Biochemist: This site mixes oily side chains with charged ones and exposed backbone, so a binder has to cover the grease without stranding polar groups. The target is a DUF4154 domain-containing protein from Pseudomonadota.

Its sequence is: MNFIGMRRLALTLFLLAAQVFHGQTATAQNMPSEQSVRAAMVFNFLKFTEFPPESIANTEQIRLCMAVGDSRQEEALAALSGRKVWGRELAVVHLAGRGDDCHVLYVDLRQRWNAAEERRTFLRTLTISAYPGFARDGGMIEIALREDGARFDINLAEGRRAGFRFSPQLLRLARHVYE

The starting 94-residue minibinder is: MDPWEGEQAKRDLVEFFVVRLVPAINHASEQENVEEILKKVLRKVIKEMKELGVDFTEDADDAAENFVKKAAENPNEAYELAFELLGELLEESK

This is the structural model for those sequences.
Amino acid sequence: MNFIGMRRLALTLFLLAAQVFHGQTATAQNMPSEQSVRAAMVFNFLKFTEFPPESIANTEQIRLCMAVGDSRQEEALAALSGRKVWGRELAVVHLAGRGDDCHVLYVDLRQRWNAAEERRTFLRTLTISAYPGFARDGGMIEIALREDGARFDINLAEGRRAGFRFSPQLLRLARHVYE
Amino acid sequence: MDPWEGEQAKRDLVEFFVVRLVPAINHASEQENVEEILKKVLRKVIKEMKELGVDFTEDADDAAENFVKKAAENPNEAYELAFELLGELLEESK
């Protein structure tokens, strides 16, 4: 490896990180917010989670539906629109009703989550939240921001039931995996 | 074919590690013991990457120490420095 090759890789990774954080750089005035970190975590989960083939086979977009009340979190998630994952463009939208066609559902609060109801409505939907206990409550991926890093739990049983496959790397890095 | 193998998968993994580090870097930048916290955080990252099978060169510990010194001198740039270091270490891995 030479210095030119190393510089190009480092620059590429920096540009990718900037895109994930919506162009933010890590300065005292521009340190990424918790909302931005959660959004970046969501995007990264999508890269490490394979969707059921039948759910995305004939679609040009992956629809990420938000059930979120905080406008800062809403903006951070909406900034993911237009990015590519699994050869499809992300379309971030507000959850309008239970008939929506969502590949991914992000909820912000426990009050917006009812596992039994959501299982009946969103059979092939990847569910993500940062509310504590989400994974135990039948959600698939729970984000937990801590002083020593961003952690996450995976409900593997629920993900498999809905036809998702999580990468071995993602499972090894999880704080807890519910089997 | 496993979608999580190859050069793009390496880049995705580095990005994921950087994203996961952000709360720790933010916390460190607010503390007086920035260097001690950054050393701890980076050692954890290198250990996790090794556990995932990333084969670093023998100089990874030296590179981590150099990062900590630079980041402690410029705490506001610690995020970018960590990103560059991890990218370089991963590029040199087998």

Structural biologist: The complexes are modelled, and every binding outcome is a prediction from them rather than a measurement. Each design edits the incumbent, the best binder so far, and is compared with it.

Biochemist: Take p.Arg11Trp, p.Phe16Asp and p.Phe83Leu. In binder helix 1, Phe16 sits among target Met41, Phe45, Phe48, Phe152, Leu170 and Leu173. Binder Arg11 and, in helix 4, Phe83 touch target Leu13. Is this expected to enhance or reduce affinity?

Structural biologist: It's expected to reduce it. Asp16 only grazes the pocket, and the other new residues make no lasting contact. Putting a carboxylate in hydrophobic surroundings is probably costly.

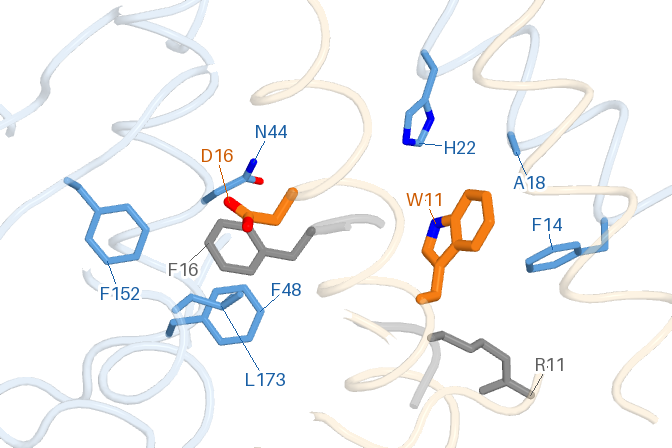
Edits p.Phe16Asp and p.Arg11Trp, old side chains gray and new orange, with target residues including Asn44, Phe48 and Leu173 in blue. These views use one predicted model apiece and draw its polar contacts as dashes; the description keeps to bonds found in a majority of the models.

Biochemist: Binder Trp4, in a loop, lies against target Phe48, Glu50, Trp86 and Arg165 through Pro168, hydrogen-bonding to Lys47's backbone. Binder Ala24 touches target Asp148, and binder Glu91 grazes target Leu9. Do p.Trp4Glu, p.Ala24Lys and p.Glu91Phe do anything to binding?

Structural biologist: Yes, they greatly weaken predicted binding. Lys24 keeps its partner and Phe91 only skims the target, but Glu4 disengages. Losing the ring's broad packing is the likeliest cause.

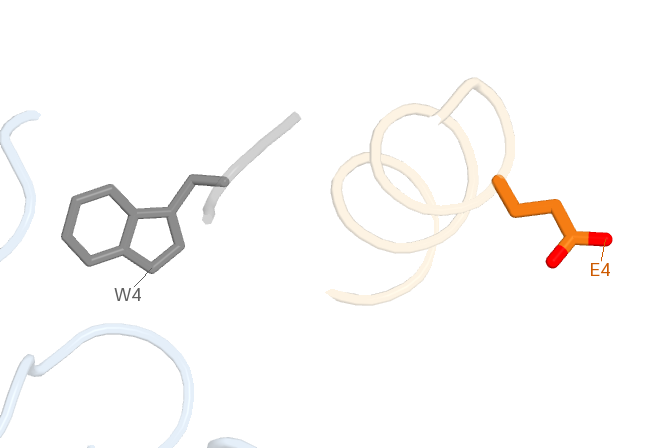
Edit p.Trp4Glu, with the old binder laid onto the new pose.

Biochemist: Can you tell me whether p.Phe16Trp, p.Ile25Val and p.Leu52Met improve or worsen binding? Binder Phe16 fills its pocket, Ile25 has no steady partner, and Leu52, in helix 2, meets target Gln169, Arg172 and Leu173.

Structural biologist: They're predicted to worsen it. Trp16 loses target Phe48, Met52 loses target Gln169, and binder Val19 and Arg20 leave target Met41. The larger ring may disturb the helix's seating.

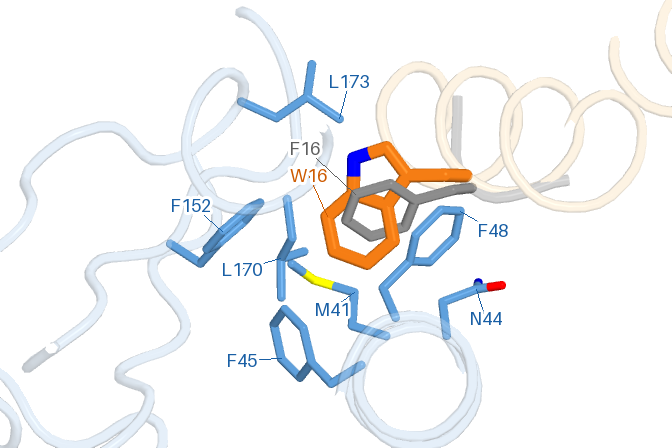
Edit p.Phe16Trp among target residues including Met41, Phe48 and Phe152.

Biochemist: Along binder helix 1, Val19 touches target Phe21, Ala40 and Met41, while Val22 and Pro23 share target Val37. What would you expect from p.Val19Phe, p.Val22Trp and p.Pro23Gln?

Structural biologist: Expect weaker binding, likely. Gln23 hydrogen-bonds to target Arg146's backbone, but binder Phe16 loses target Met41, and binder Glu15 loses its salt bridge to target Lys47. The combined bulk perhaps displaces neighbouring contacts.

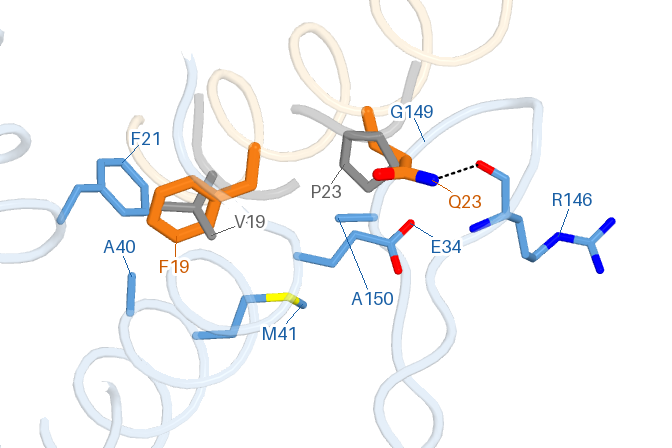
Edits p.Pro23Gln and p.Val19Phe with target residues including Ala40, Met41 and Arg146.

Biochemist: Are p.Ala63Phe, p.Val68Lys and p.Glu80Ala expected to enhance or reduce affinity? Binder Ala63 and Val68, in helix 3, lack steady contacts, and Glu80, in helix 4, rests against target Phe14.

Structural biologist: They're expected to enhance it, so this becomes the incumbent. None of the new side chains holds the target steadily, though the pose shifts and binder Leu13 reaches target Phe48 and Gln169. Contacts at the edited positions don't explain the gain.

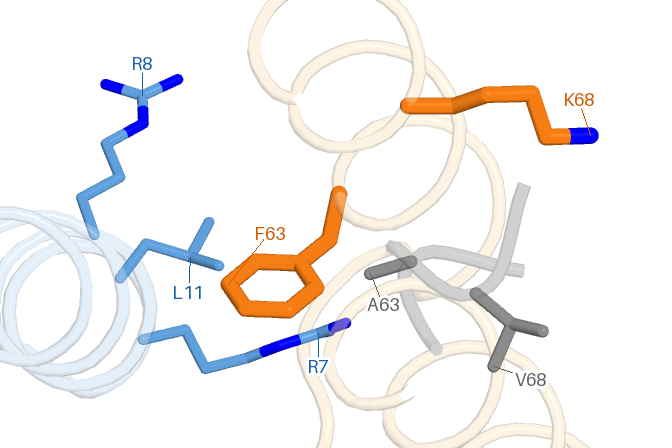
Edits p.Ala63Phe and p.Val68Lys with target Arg7, Arg8 and Leu11, the old binder laid onto the new pose.

Biochemist: Do p.Phe16Leu, p.Thr57Asp and p.Glu84Lys affect binding at all? Binder Phe16 occupies the pocket, while Thr57 and Glu84, in helices 3 and 4, have no regular partners.

Structural biologist: Not really, the prediction is neutral. The pose shifts, and only Leu16 among them engages, touching target Met41 and Phe48. A smaller hydrophobic residue apparently suffices in this combination.

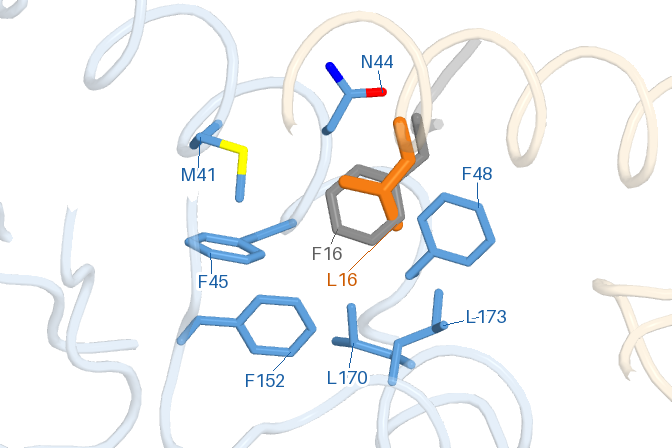
Edit p.Phe16Leu among target residues including Met41, Phe45 and Phe48.

Biochemist: Binder Phe17 touches target Leu173, binder Lys44 in helix 2 sits near the similarly charged target Arg151, and binder Phe83 is now unengaged. Do p.Phe17Gln, p.Lys44Asn and p.Phe83Met improve or worsen binding?

Structural biologist: Neither, it looks neutral in the model. Gln17 keeps its partner, Asn44 removes the charge opposition, and Met83 stays free. That repulsion may matter little, or the effects may cancel.

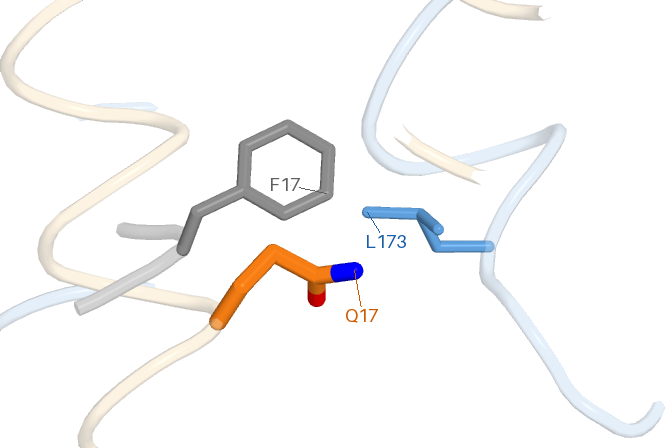
Edit p.Phe17Gln beside target Leu173.

Biochemist: What would you expect with p.Lys10Met, p.Arg11Leu and p.Pro75Gln? In binder helix 1, Lys10 lacks a partner and Arg11 now just brushes target Leu9. The binder's loop residue Pro75 skims target Asn30.

Structural biologist: Expect roughly unchanged binding. Met10 stays free, Leu11 meets target Thr12, and Gln75 brushes target Ala26, probably too little new surface to matter.

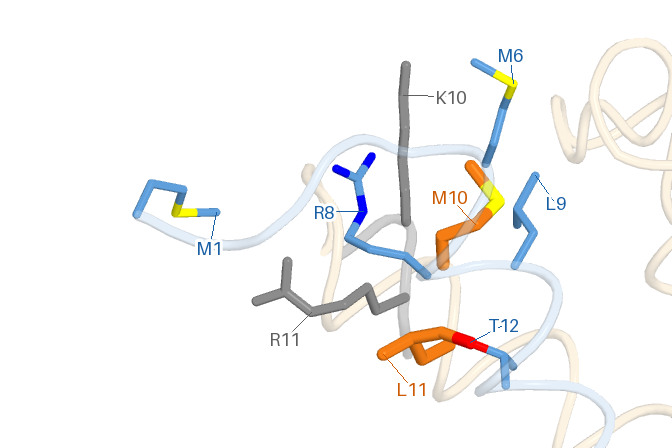
Edits p.Arg11Leu and p.Lys10Met with target residues including Leu9 and Thr12.

Biochemist: Binder Trp4 spans its broad patch, Phe17 touches target Leu173, and the backbone of binder Glu51, in helix 2, hydrogen-bonds to target Arg172. Should p.Trp4Tyr, p.Phe17Tyr and p.Glu51Tyr enhance or reduce affinity?

Structural biologist: They're expected to reduce it. Tyr17 keeps its contact, but Tyr51 disengages, and Tyr4 covers less surface and loses the hydrogen bond to target Lys47. Either position could be responsible.

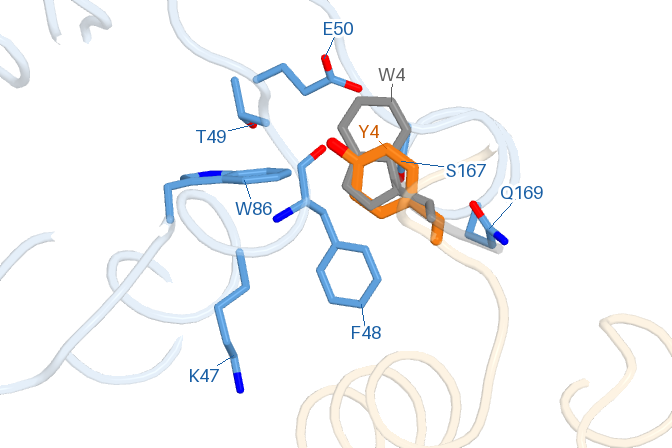
Edit p.Trp4Tyr with target residues including Lys47, Phe48 and Trp86.

Biochemist: Do p.Phe56Val, p.Thr57Lys and p.Ala60Asp do anything? None of these helix 3 positions holds the target steadily.

Structural biologist: Not really, computed binding is about the same. The pose moves, but the replacements find no partners either, which plausibly explains it.

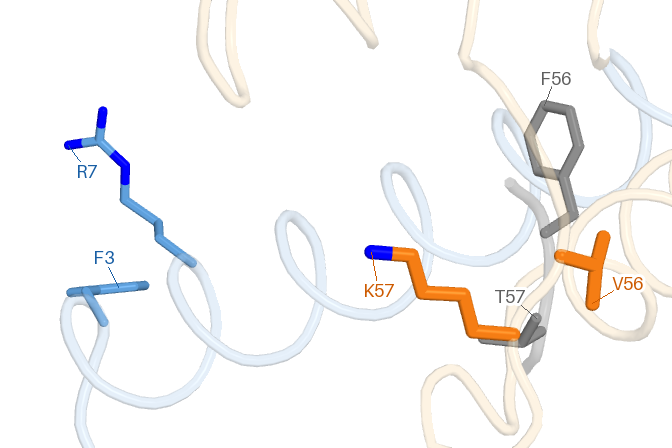
Edits p.Phe56Val and p.Thr57Lys with target Phe3 and Arg7.

Biochemist: In binder helix 1, Lys10 is free, while Asp12 and Glu15 form salt bridges with target Lys47. Can you tell me whether p.Lys10Phe, p.Asp12Gln and p.Glu15Met improve or worsen binding?

Structural biologist: They worsen predicted binding sharply. In a shifted pose, Gln12 still lies against target Lys47 and Phe48, Met15 grazes target Asn44, and Phe10 finds nothing. The salt bridges are gone, suggesting that packing can't replace charge pairing here.

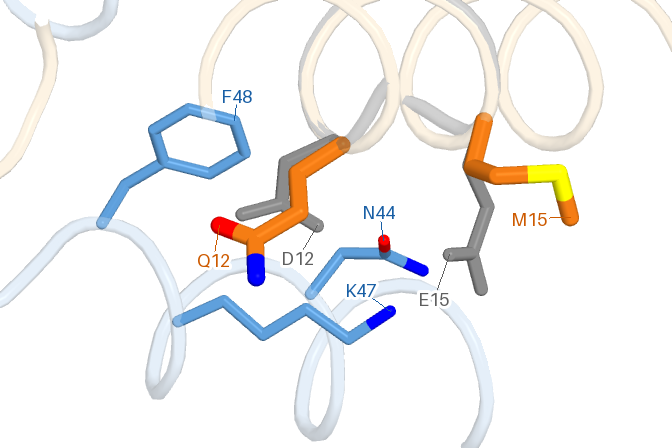
Edits p.Asp12Gln and p.Glu15Met with target Asn44, Lys47 and Phe48, the old binder laid onto the new pose.

Biochemist: What would you expect from p.Trp4Phe, p.Arg11Glu and p.Pro75Thr? They replace the indole beside target Trp86 and the glancing contacts with target Leu9 and Asn30.

Structural biologist: Expect little change in binding. Phe4 keeps much of the packing without the hydrogen bond to target Lys47. Glu11 pairs with target Arg8, and Thr75 hydrogen-bonds to the target backbone at Ala26 and Thr27. Gains may offset losses.

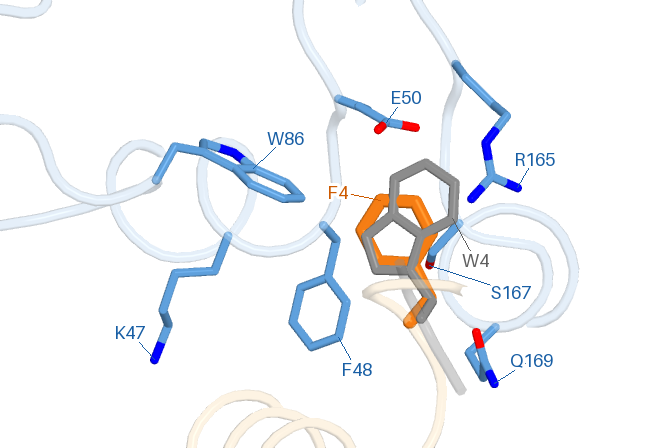
Edit p.Trp4Phe with target residues including Phe48, Trp86 and Arg165.

Biochemist: Are p.Trp4His, p.His27Tyr and p.Pro75Asn expected to enhance or reduce affinity? Binder Trp4 and Pro75 sit as before, and His27, in helix 1, touches target Glu147.

Structural biologist: They're expected to do neither. The pose shifts, with Tyr27 and Asn75 keeping the old partners. His4 packs much less widely but retains the hydrogen bond to target Lys47's backbone, which may help it substitute.

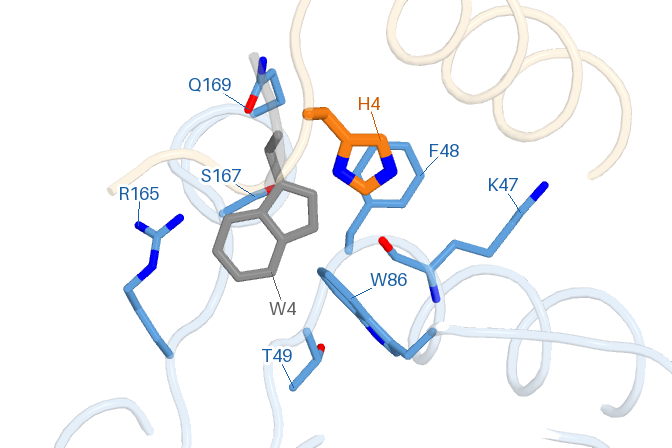
Edit p.Trp4His with target residues including Lys47, Phe48 and Trp86.

Biochemist: Do p.Thr57Asp, p.Lys70Tyr and p.Pro75Thr change binding at all? Binder Thr57 and Lys70, in helix 3, are unengaged, and Pro75 skims target Asn30.

Structural biologist: Yes, they strengthen predicted binding, giving a new incumbent. The pose shifts, Tyr70 rests on target Pro32, and Thr75 hydrogen-bonds to target Asn30, while Asp57 stays free. Aromatic rings suit proline, and the other edits also appear in neutral designs, so Tyr70 is a plausible contributor, though nothing isolates it.

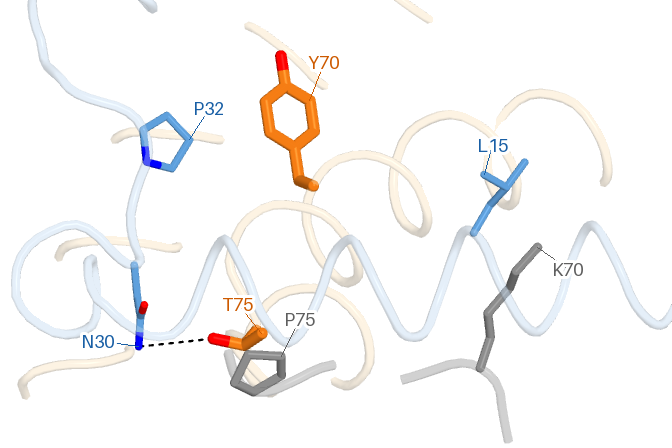
Edits p.Pro75Thr and p.Lys70Tyr with target Leu15, Asn30 and Pro32.

Biochemist: Binder Arg20, in helix 1, touches target Met41, Ala150 and Leu173. In binder helix 4, Leu90 is free and Asn76 brushes target Asn30 and Met31. Do p.Arg20Met, p.Asn76Leu and p.Leu90Trp improve or worsen binding?

Structural biologist: They're predicted to improve it, and all are carried forward. Met20 trades target Leu173 for Phe152, with a backbone hydrogen bond to target Ala150. Leu76 settles against target Leu15, Leu16 and Gln19, and Trp90 has no steady partner. Nonpolar side chains probably match these oily surfaces better.

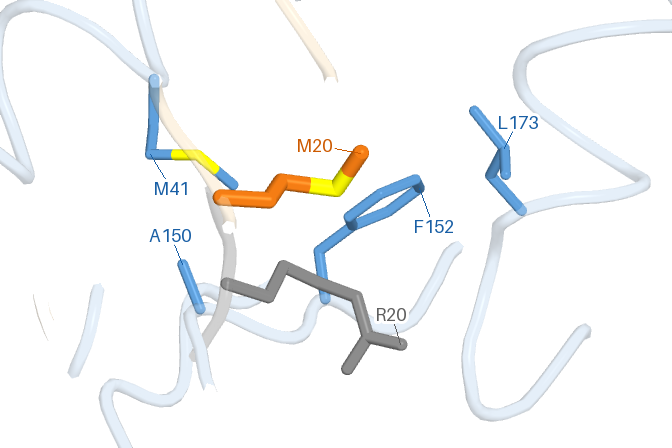
Edit p.Arg20Met with target Met41, Ala150, Phe152 and Leu173.

Biochemist: Which design is best overall?

Structural biologist: That incumbent, carrying p.Arg20Met, p.Thr57Asp, p.Ala63Phe, p.Val68Lys, p.Lys70Tyr, p.Pro75Thr, p.Asn76Leu, p.Glu80Ala and p.Leu90Trp. It's predicted to bind far better than the start, with a confidently modelled interface.

Its sequence is: MDPWEGEQAKRDLVEFFVVMLVPAINHASEQENVEEILKKVLRKVIKEMKELGVDFDEDADDFAENFKKYAAENTLEAYALAFELLGELWEESK

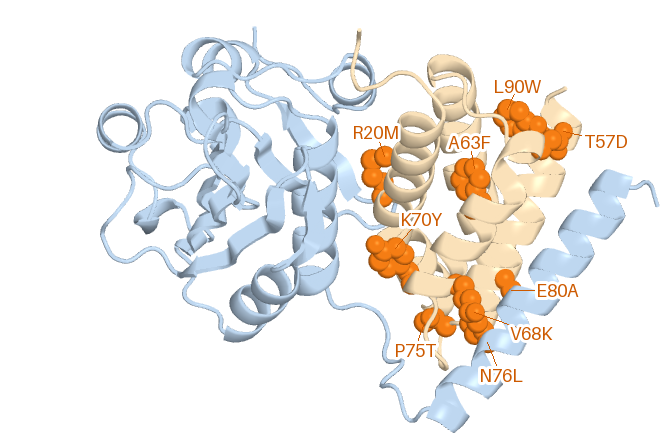
The whole final complex, target pale blue and binder pale orange, with side chains that differ from the start as orange spheres.

Biochemist: So what does this target want from a binder?

Structural biologist: The predictions favor a ring at binder position 4, where tryptophan offers both packing and a hydrogen bond. Phenylalanine and histidine appear in neutral designs, but tyrosine in a poorer one. They favor acids at binder 12 and 15 facing target Lys47, and phenylalanine or leucine at binder 16 in the hydrophobic pocket. Around that core, they favor methionine at 20, tyrosine at 70, a small hydrogen-bonding residue at 75 and leucine at 76.

They disfavor designs with an acid at binder 4 or 16, tryptophan at 16, neutral residues at both 12 and 15, or added bulk across 19, 22 and 23. Since the edits come in groups, each single-position preference remains an inference.